Designing a minibinder for a bacterial DUF458 domain-containing protein

Target sequence: MPKFRDIEEVKEFIKTTDKETSIYVGCDSRQLRDKTIFVTVIVVHISSKYGAKVFWNVEKVPKINSLRQRLMEEVNRAVYHALMLMDAVDGRHFEVHLDINPDENTASSVIVKEAVGYVLAQGLTPVLKPDAIAASCAADYITERY

Starting binder: EEDEEDKEDIEEELEIIVEIIRRKADELASVIAKNFGNNPEEREKFLRRIRKHFEKNLKEYIEELRIVEEEDD

Modelled complex:
């Protein structure tokens, strides 16, 4: 079962793979009534031929009303799990995906620098989420029409 | 009915959990798929292969959660 209640299951799986295996960690959340639900996902990409294995962890906490706090808690959880994996990763390609937009004009711009700095300070590779999907789709649509 | 409301709340919660897991997994898998260059057929084969195994495991996980919720006295 590729879910993880125990990070050791993920670590043991990674250790069975070649050093060309790559690992990707990200965390996301949703509000539901009186709680916030965090989901951390770990994808282990073995090869294009054998695919990837997906692991996840679900954590429910009392509702976090502050957007800034909720986004930083997502970063904290992604980093926590990434640090737990580091000895098993052992030189493999490893990315920590942050669910924050790099656009400095958005509500999340202040925390971008904090989150990136925190991830880098741990010796991890941060990857940021693109801003506005609609803007990207509009650009692709215009290019295809002309 | 209170029992019906509790079950509806549990099912809504499970639906949200599924949505988050699926969305995040698809995001990460799509990042990996970009490594196949501009070959959309190879990207789709990769994503389909991941999705098939992932969806089976996700279904089993949700059923496990449903059982745990029903054991609550």

All structures and binding changes here are computed predictions, not laboratory measurements.

1. The starting binder is the parent until a design improves on it. Its E13 forms salt bridges with target K35 and K60, I50 touches target A52, and Y61 rests on target W56 and V58. Does a design with E13I, I50F and Y61W bind better or worse? Result: neither; predicted binding is about the same. Those bridges and the V58 contact disappear, while F50 reaches target V54, so gains may offset losses.

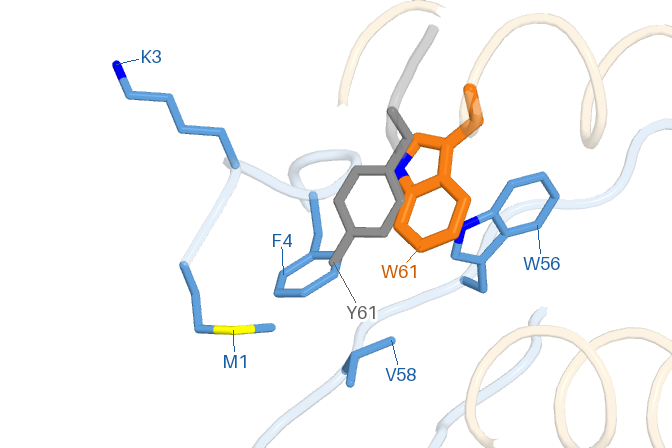
Y61W (old side chain gray, new orange) beside target M1, K3, F4, W56 and V58 (blue). Here and below, any dashes link polar atoms that lie close in one sampled model; the discussion ignores those that don't recur across predictions.

2. Binder V31 touches target H97, and I32 lies against target Y24, V43 and H45. Do V31L and I32R disrupt association? Result: yes, predicted association weakens. L31 finds no lasting partner and R32 only grazes target E95. Arginine probably suits this largely nonpolar patch poorly, though either replacement could be responsible.

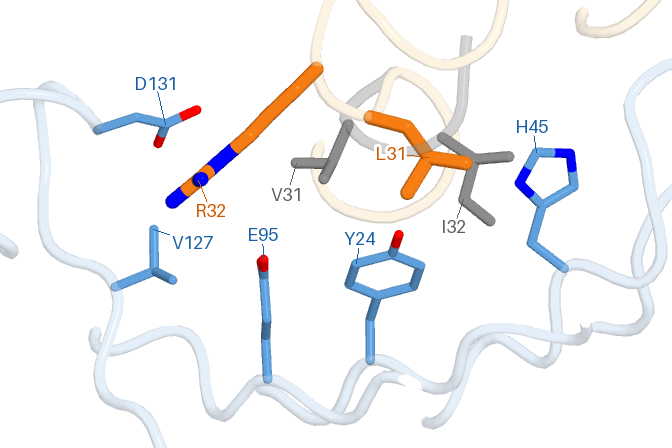
V31L and I32R, with the parent overlaid on the new pose, near target Y24, H45, E95, V127 and D131.

3. Binder D9 and E69 pair with target R33 and K60, while Y61 covers target W56 and V58. After D9Q, Y61V and E69K, how well does the design bind? Result: much less well, the prediction says. Both salt bridges vanish and V61 keeps only target W56, suggesting a combined cost in charge pairing and packing.

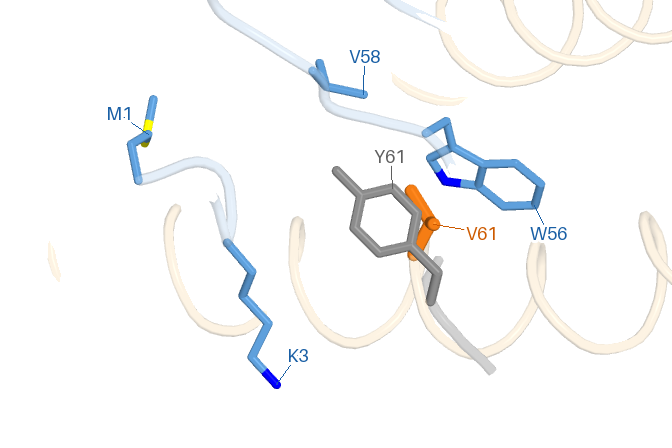
Y61V beside target M1, K3, W56 and V58.

4. Binder E5 has no stable contact, whereas I32 meets target Y24, V43 and H45. Do E5A and I32V give better affinity than the parent has? Result: no, predicted affinity is about equal. The shorter valine loses target V43, but binder F36 now touches target H45, perhaps compensating.

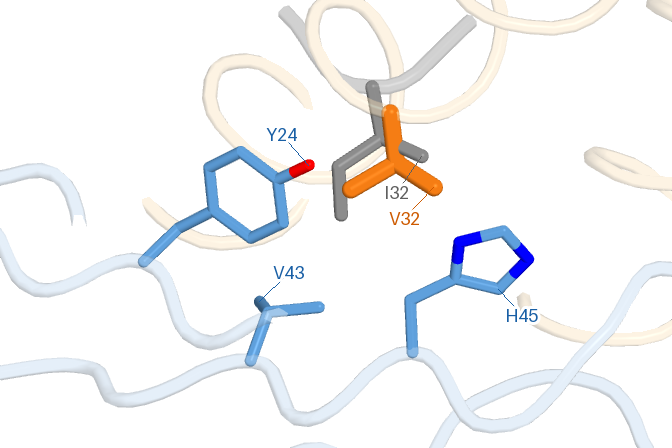
I32V with target Y24, V43 and H45.

5. The parent still has I32 on that patch, and its loop residue G37 makes no lasting contact. Is binding enhanced by I32V and G37Y? Result: yes, predicted binding is enhanced, and this design becomes the parent. Y37 hydrogen-bonds to target H45 and leans on target S48. Since I32V made little difference in design 4, the tyrosine probably supplies the gain.

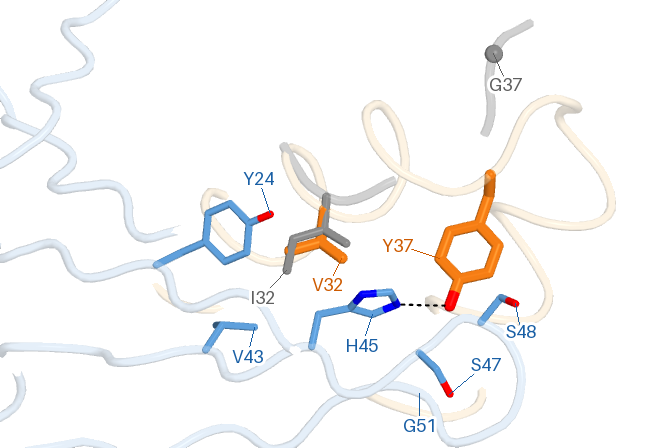
I32V and G37Y with target Y24, V43, H45, S47, S48 and G51.

6. Binder D9 pairs with target R33, and F36 touches target H45. With D9P and F36L, does the design bind the target better or worse than the parent? Result: neither; modelled binding is similar, and the parent stays. Proline loses the salt bridge, but leucine preserves the H45 contact. New bridges from binder K24 and E64 to target D99 and K3 may make up the difference.

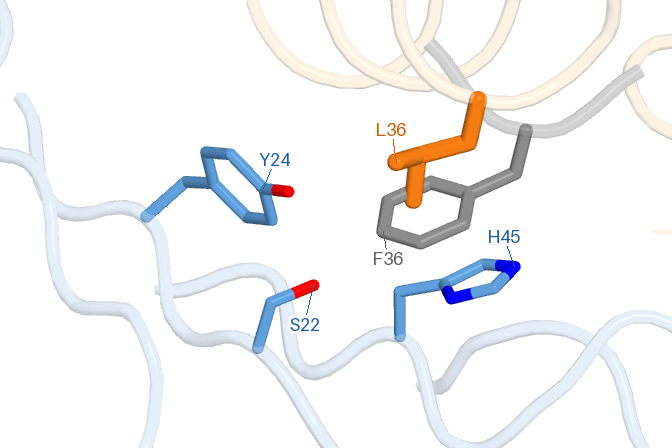
F36L beside target S22, Y24 and H45.

7. Binder V32 sits against target Y24 and H45, and Y61 against target W56 and V58. Do V32Y and Y61Q disrupt association? Result: yes, predicted association is severely disrupted. Y32 adds a hydrogen bond to target H45, but the binder shifts, its F36 leaves that histidine, and Q61 misses target V58. Tyrosine may be too bulky at position 32.

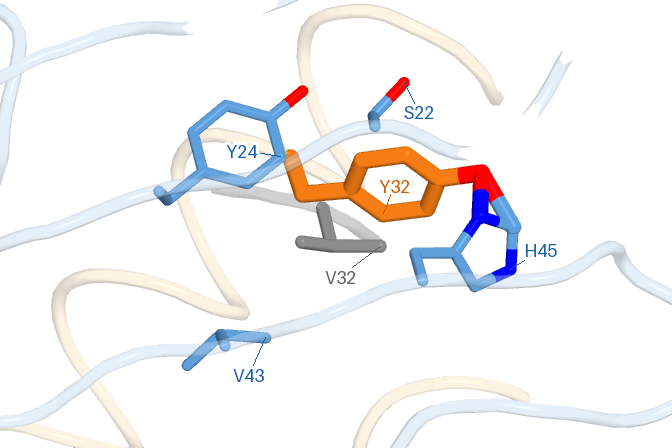
V32Y with target S22, Y24, V43 and H45.

8. Binder I20 touches target D28, R30, I37 and V39; binder V31 and I50 touch target H97 and A52, respectively. After I20V, V31A and I50Y, how well does the design bind? Result: it is predicted to bind better and becomes the parent. V20 gives up target I37, A31 meets target Y24, and binder Y50 meets target V54. Binder N35 gains hydrogen bonds to target Y24 and E95. Smaller side chains may let the first helix settle closer, but no replacement can be credited alone.

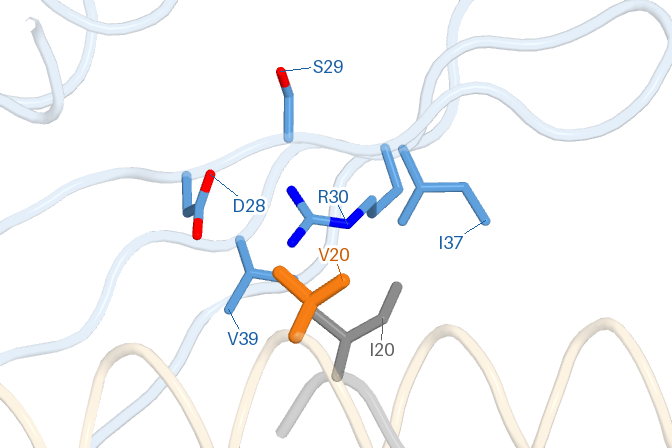
I20V among target D28, S29, R30, I37 and V39.

9. Binder L28 nestles among target Y24, V25, V41, V43 and H97, while binder R43 has no regular partner. Do L28E and R43Y improve affinity? Result: no, predicted affinity is far poorer. E28 hydrogen-bonds to target H97 but loses target Y24 and V25, and Y43 stays unengaged. Burying a charge among valines is the likely cost.

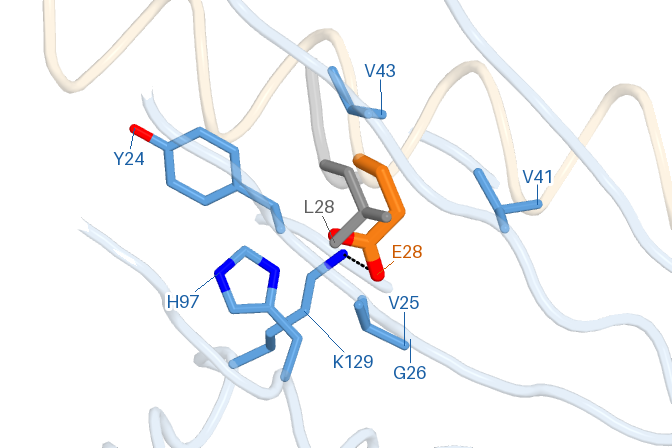
L28E among target Y24, V25, G26, V41, V43, H97 and K129.

10. Binder R23 pairs with target D28, A25 skims target V41, V43 and V54, and E27 lies near the similarly charged target D99. Is binding enhanced by R23T, A25L and E27D? Result: no, computed binding is greatly diminished. The salt bridge goes and the like charges remain close. L25 contacts target V41, V54 and W56, but neighboring contacts are lost, suggesting that it props the helix away.

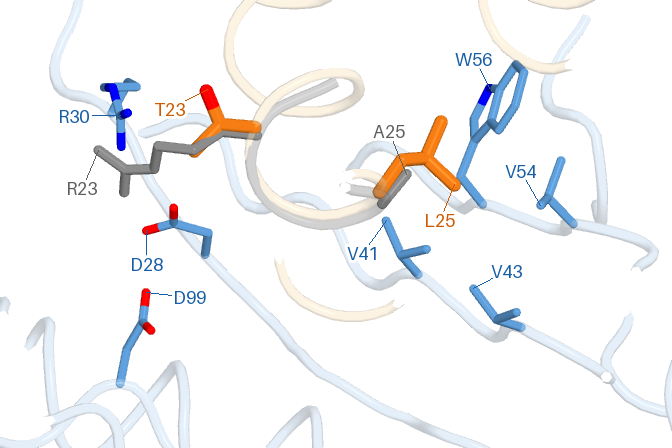
R23T and A25L with target D28, R30, V41, V43, V54, W56 and D99.

11. Binder D9 bridges to target R33, Y61 covers target W56 and V58, and the binder's terminal D73 holds no contact. Does the design carrying D9E, Y61W and D73N bind better or worse? Result: neither; binding is predicted to be about the same, so the parent stays. E9 only brushes target R33, while W61 keeps both partners and adds target K3. Either large aromatic seems acceptable here.

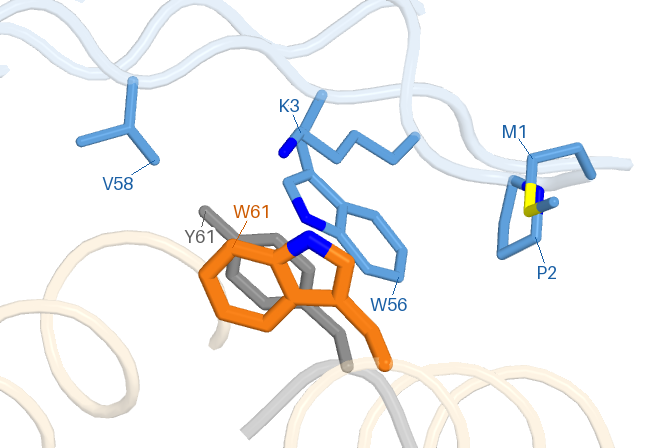
Y61W beside target M1, P2, K3, W56 and V58.

12. Binder I16 touches target R30, F46 fits against target H45, G51 and A52, and Y61 meets target W56 and V58. Do I16Y, F46N and Y61I disrupt association? Result: yes, modelled association is badly disrupted. The binder cannot be placed reliably, so contacts offer no explanation. Losing two aromatic contacts is one plausible cause.

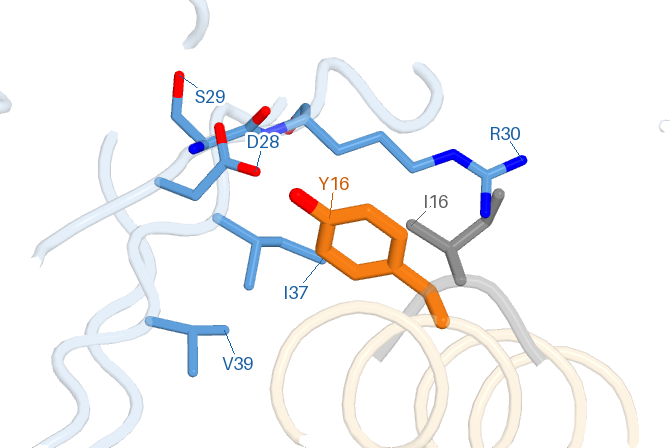
I16Y with target D28, S29, R30, I37 and V39.

13. Binder L28 occupies the patch around target V41 and V43, L58 touches target W56, and binder L47 has no stable contact. After L28F, L47T and L58M, how well does the design bind? Result: it is expected to bind much less well. M58 keeps its partner and F28 adds target G26, but binder K24 loses target G26 and C27. The ring may crowd the site, and T47 might weaken the binder's own core.

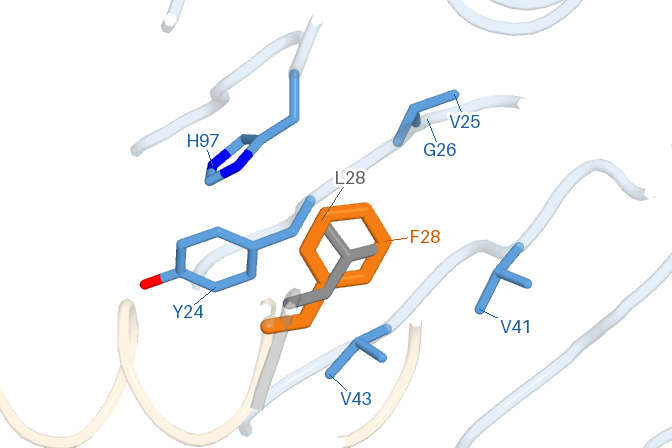
L28F among target Y24, V25, G26, V41, V43 and H97.

14. Binder E12 pairs with target R33, E13 with target K35 and K60, and binder Y50 touches target V54. Do E12M, E13T and Y50M give better affinity? Result: no, predicted affinity is poorer. M50 contacts target A52 and V54, but both glutamates' bridges go, and binder R49 releases the target backbone. These losses probably outweigh a new bridge from binder E69 to target K60.

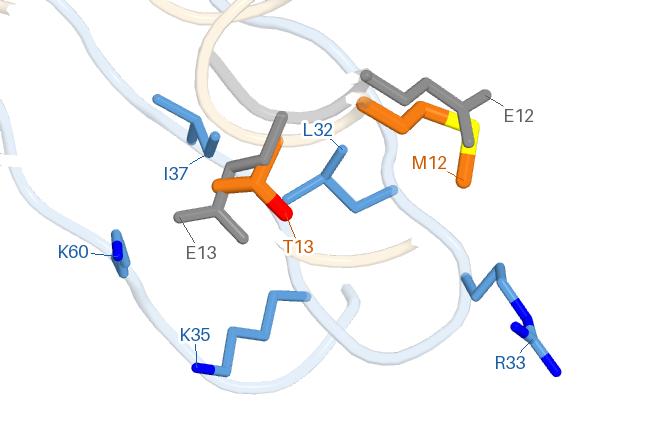
E12M and E13T near target L32, R33, K35, I37 and K60.

15. Binder I16 touches target R30, L28 fills the valine-rich patch, and Y37 hydrogen-bonds to target H45. Is binding enhanced by I16F, L28Y and Y37F? Result: no, predicted binding falls sharply. F16 adds target S29 and I37, and Y28 bonds to the backbone of target G26. However, F37, lacking a hydroxyl, leaves target H45 and S48 for target Y50. That lost anchor and crowding at binder position 28 may both contribute.

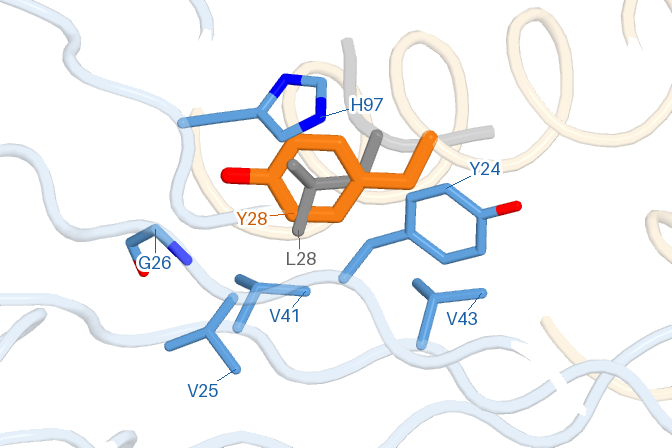
L28Y among target Y24, V25, G26, V41, V43 and H97.

16. Binder I21 lies on target V39, W56 and V58, and F46 on target H45, G51 and A52. Does a design with I21V and F46L bind better or worse than the parent? Result: far worse; predicted binding drops steeply. V21 no longer reaches target V58, and L46 keeps only target G51. Although still hydrophobic, the smaller pair apparently covers too little surface.

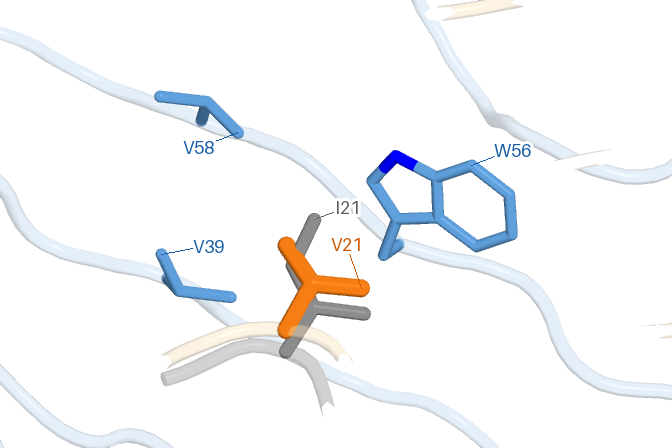
I21V beside target V39, W56 and V58.

17. Binder V32 touches target Y24 and H45, F36 touches target S22 and H45, and L58 meets target W56. Do V32P, F36A and L58R disrupt association? Result: yes, severe disruption is predicted. No dependable bound arrangement emerges, leaving only general chemistry as a guide: proline may distort the helix, alanine removes packing surface, and arginine puts charge at a hydrophobic contact.

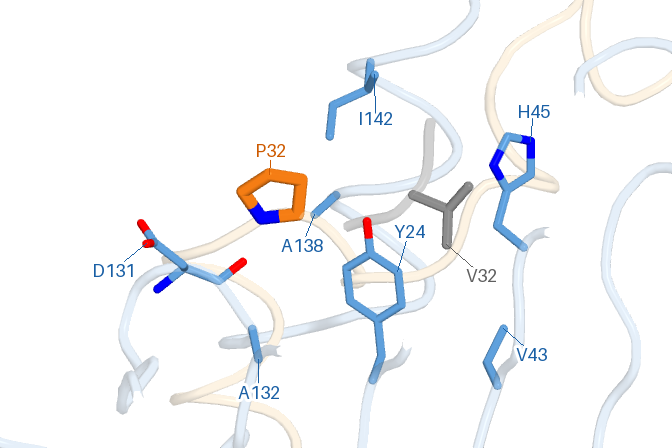
V32P, overlaid on the parent's pose, with target Y24, V43, H45, D131, A132, A138 and I142.

Design 8 is the best overall. It carries I20V, V31A, I32V, G37Y and I50Y, and is predicted to bind far better than the starting binder.

Final binder: EEDEEDKEDIEEELEIIVEVIRRKADELASAVAKNFYNNPEEREKFLRRYRKHFEKNLKEYIEELRIVEEEDD

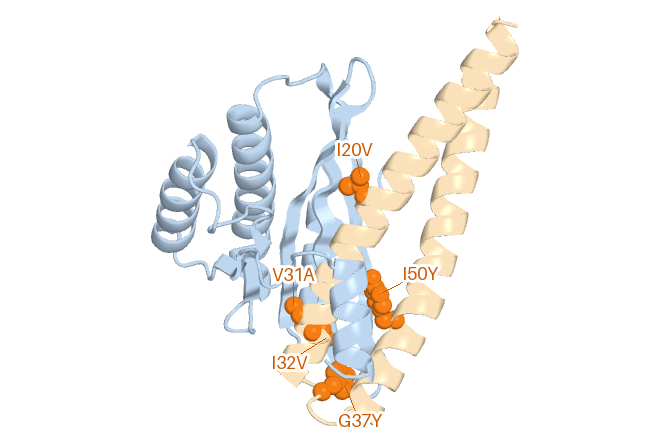
The final complex, with the target pale blue, the binder pale orange and side chains changed from the start as orange spheres.

The predictions favor a closely fitted hydrophobic face against the target's strands: leucine at binder position 28, isoleucine at 21, phenylalanine at 46, tyrosine or tryptophan at 61, and compact residues at 20, 25, 31 and 32. Around that face, they favor binder Y37 bonding to target H45, binder R23 pairing with target D28, and acidic residues at 12 and 13 facing target R33, K35 and K60. Because replacements came in groups, most of these preferences are inferred. The predictions argue against charge or aromatic bulk at binder positions 28 and 32, proline in the helix at 32, shrinking 21 and 46 together, and removing several salt bridges without compensation.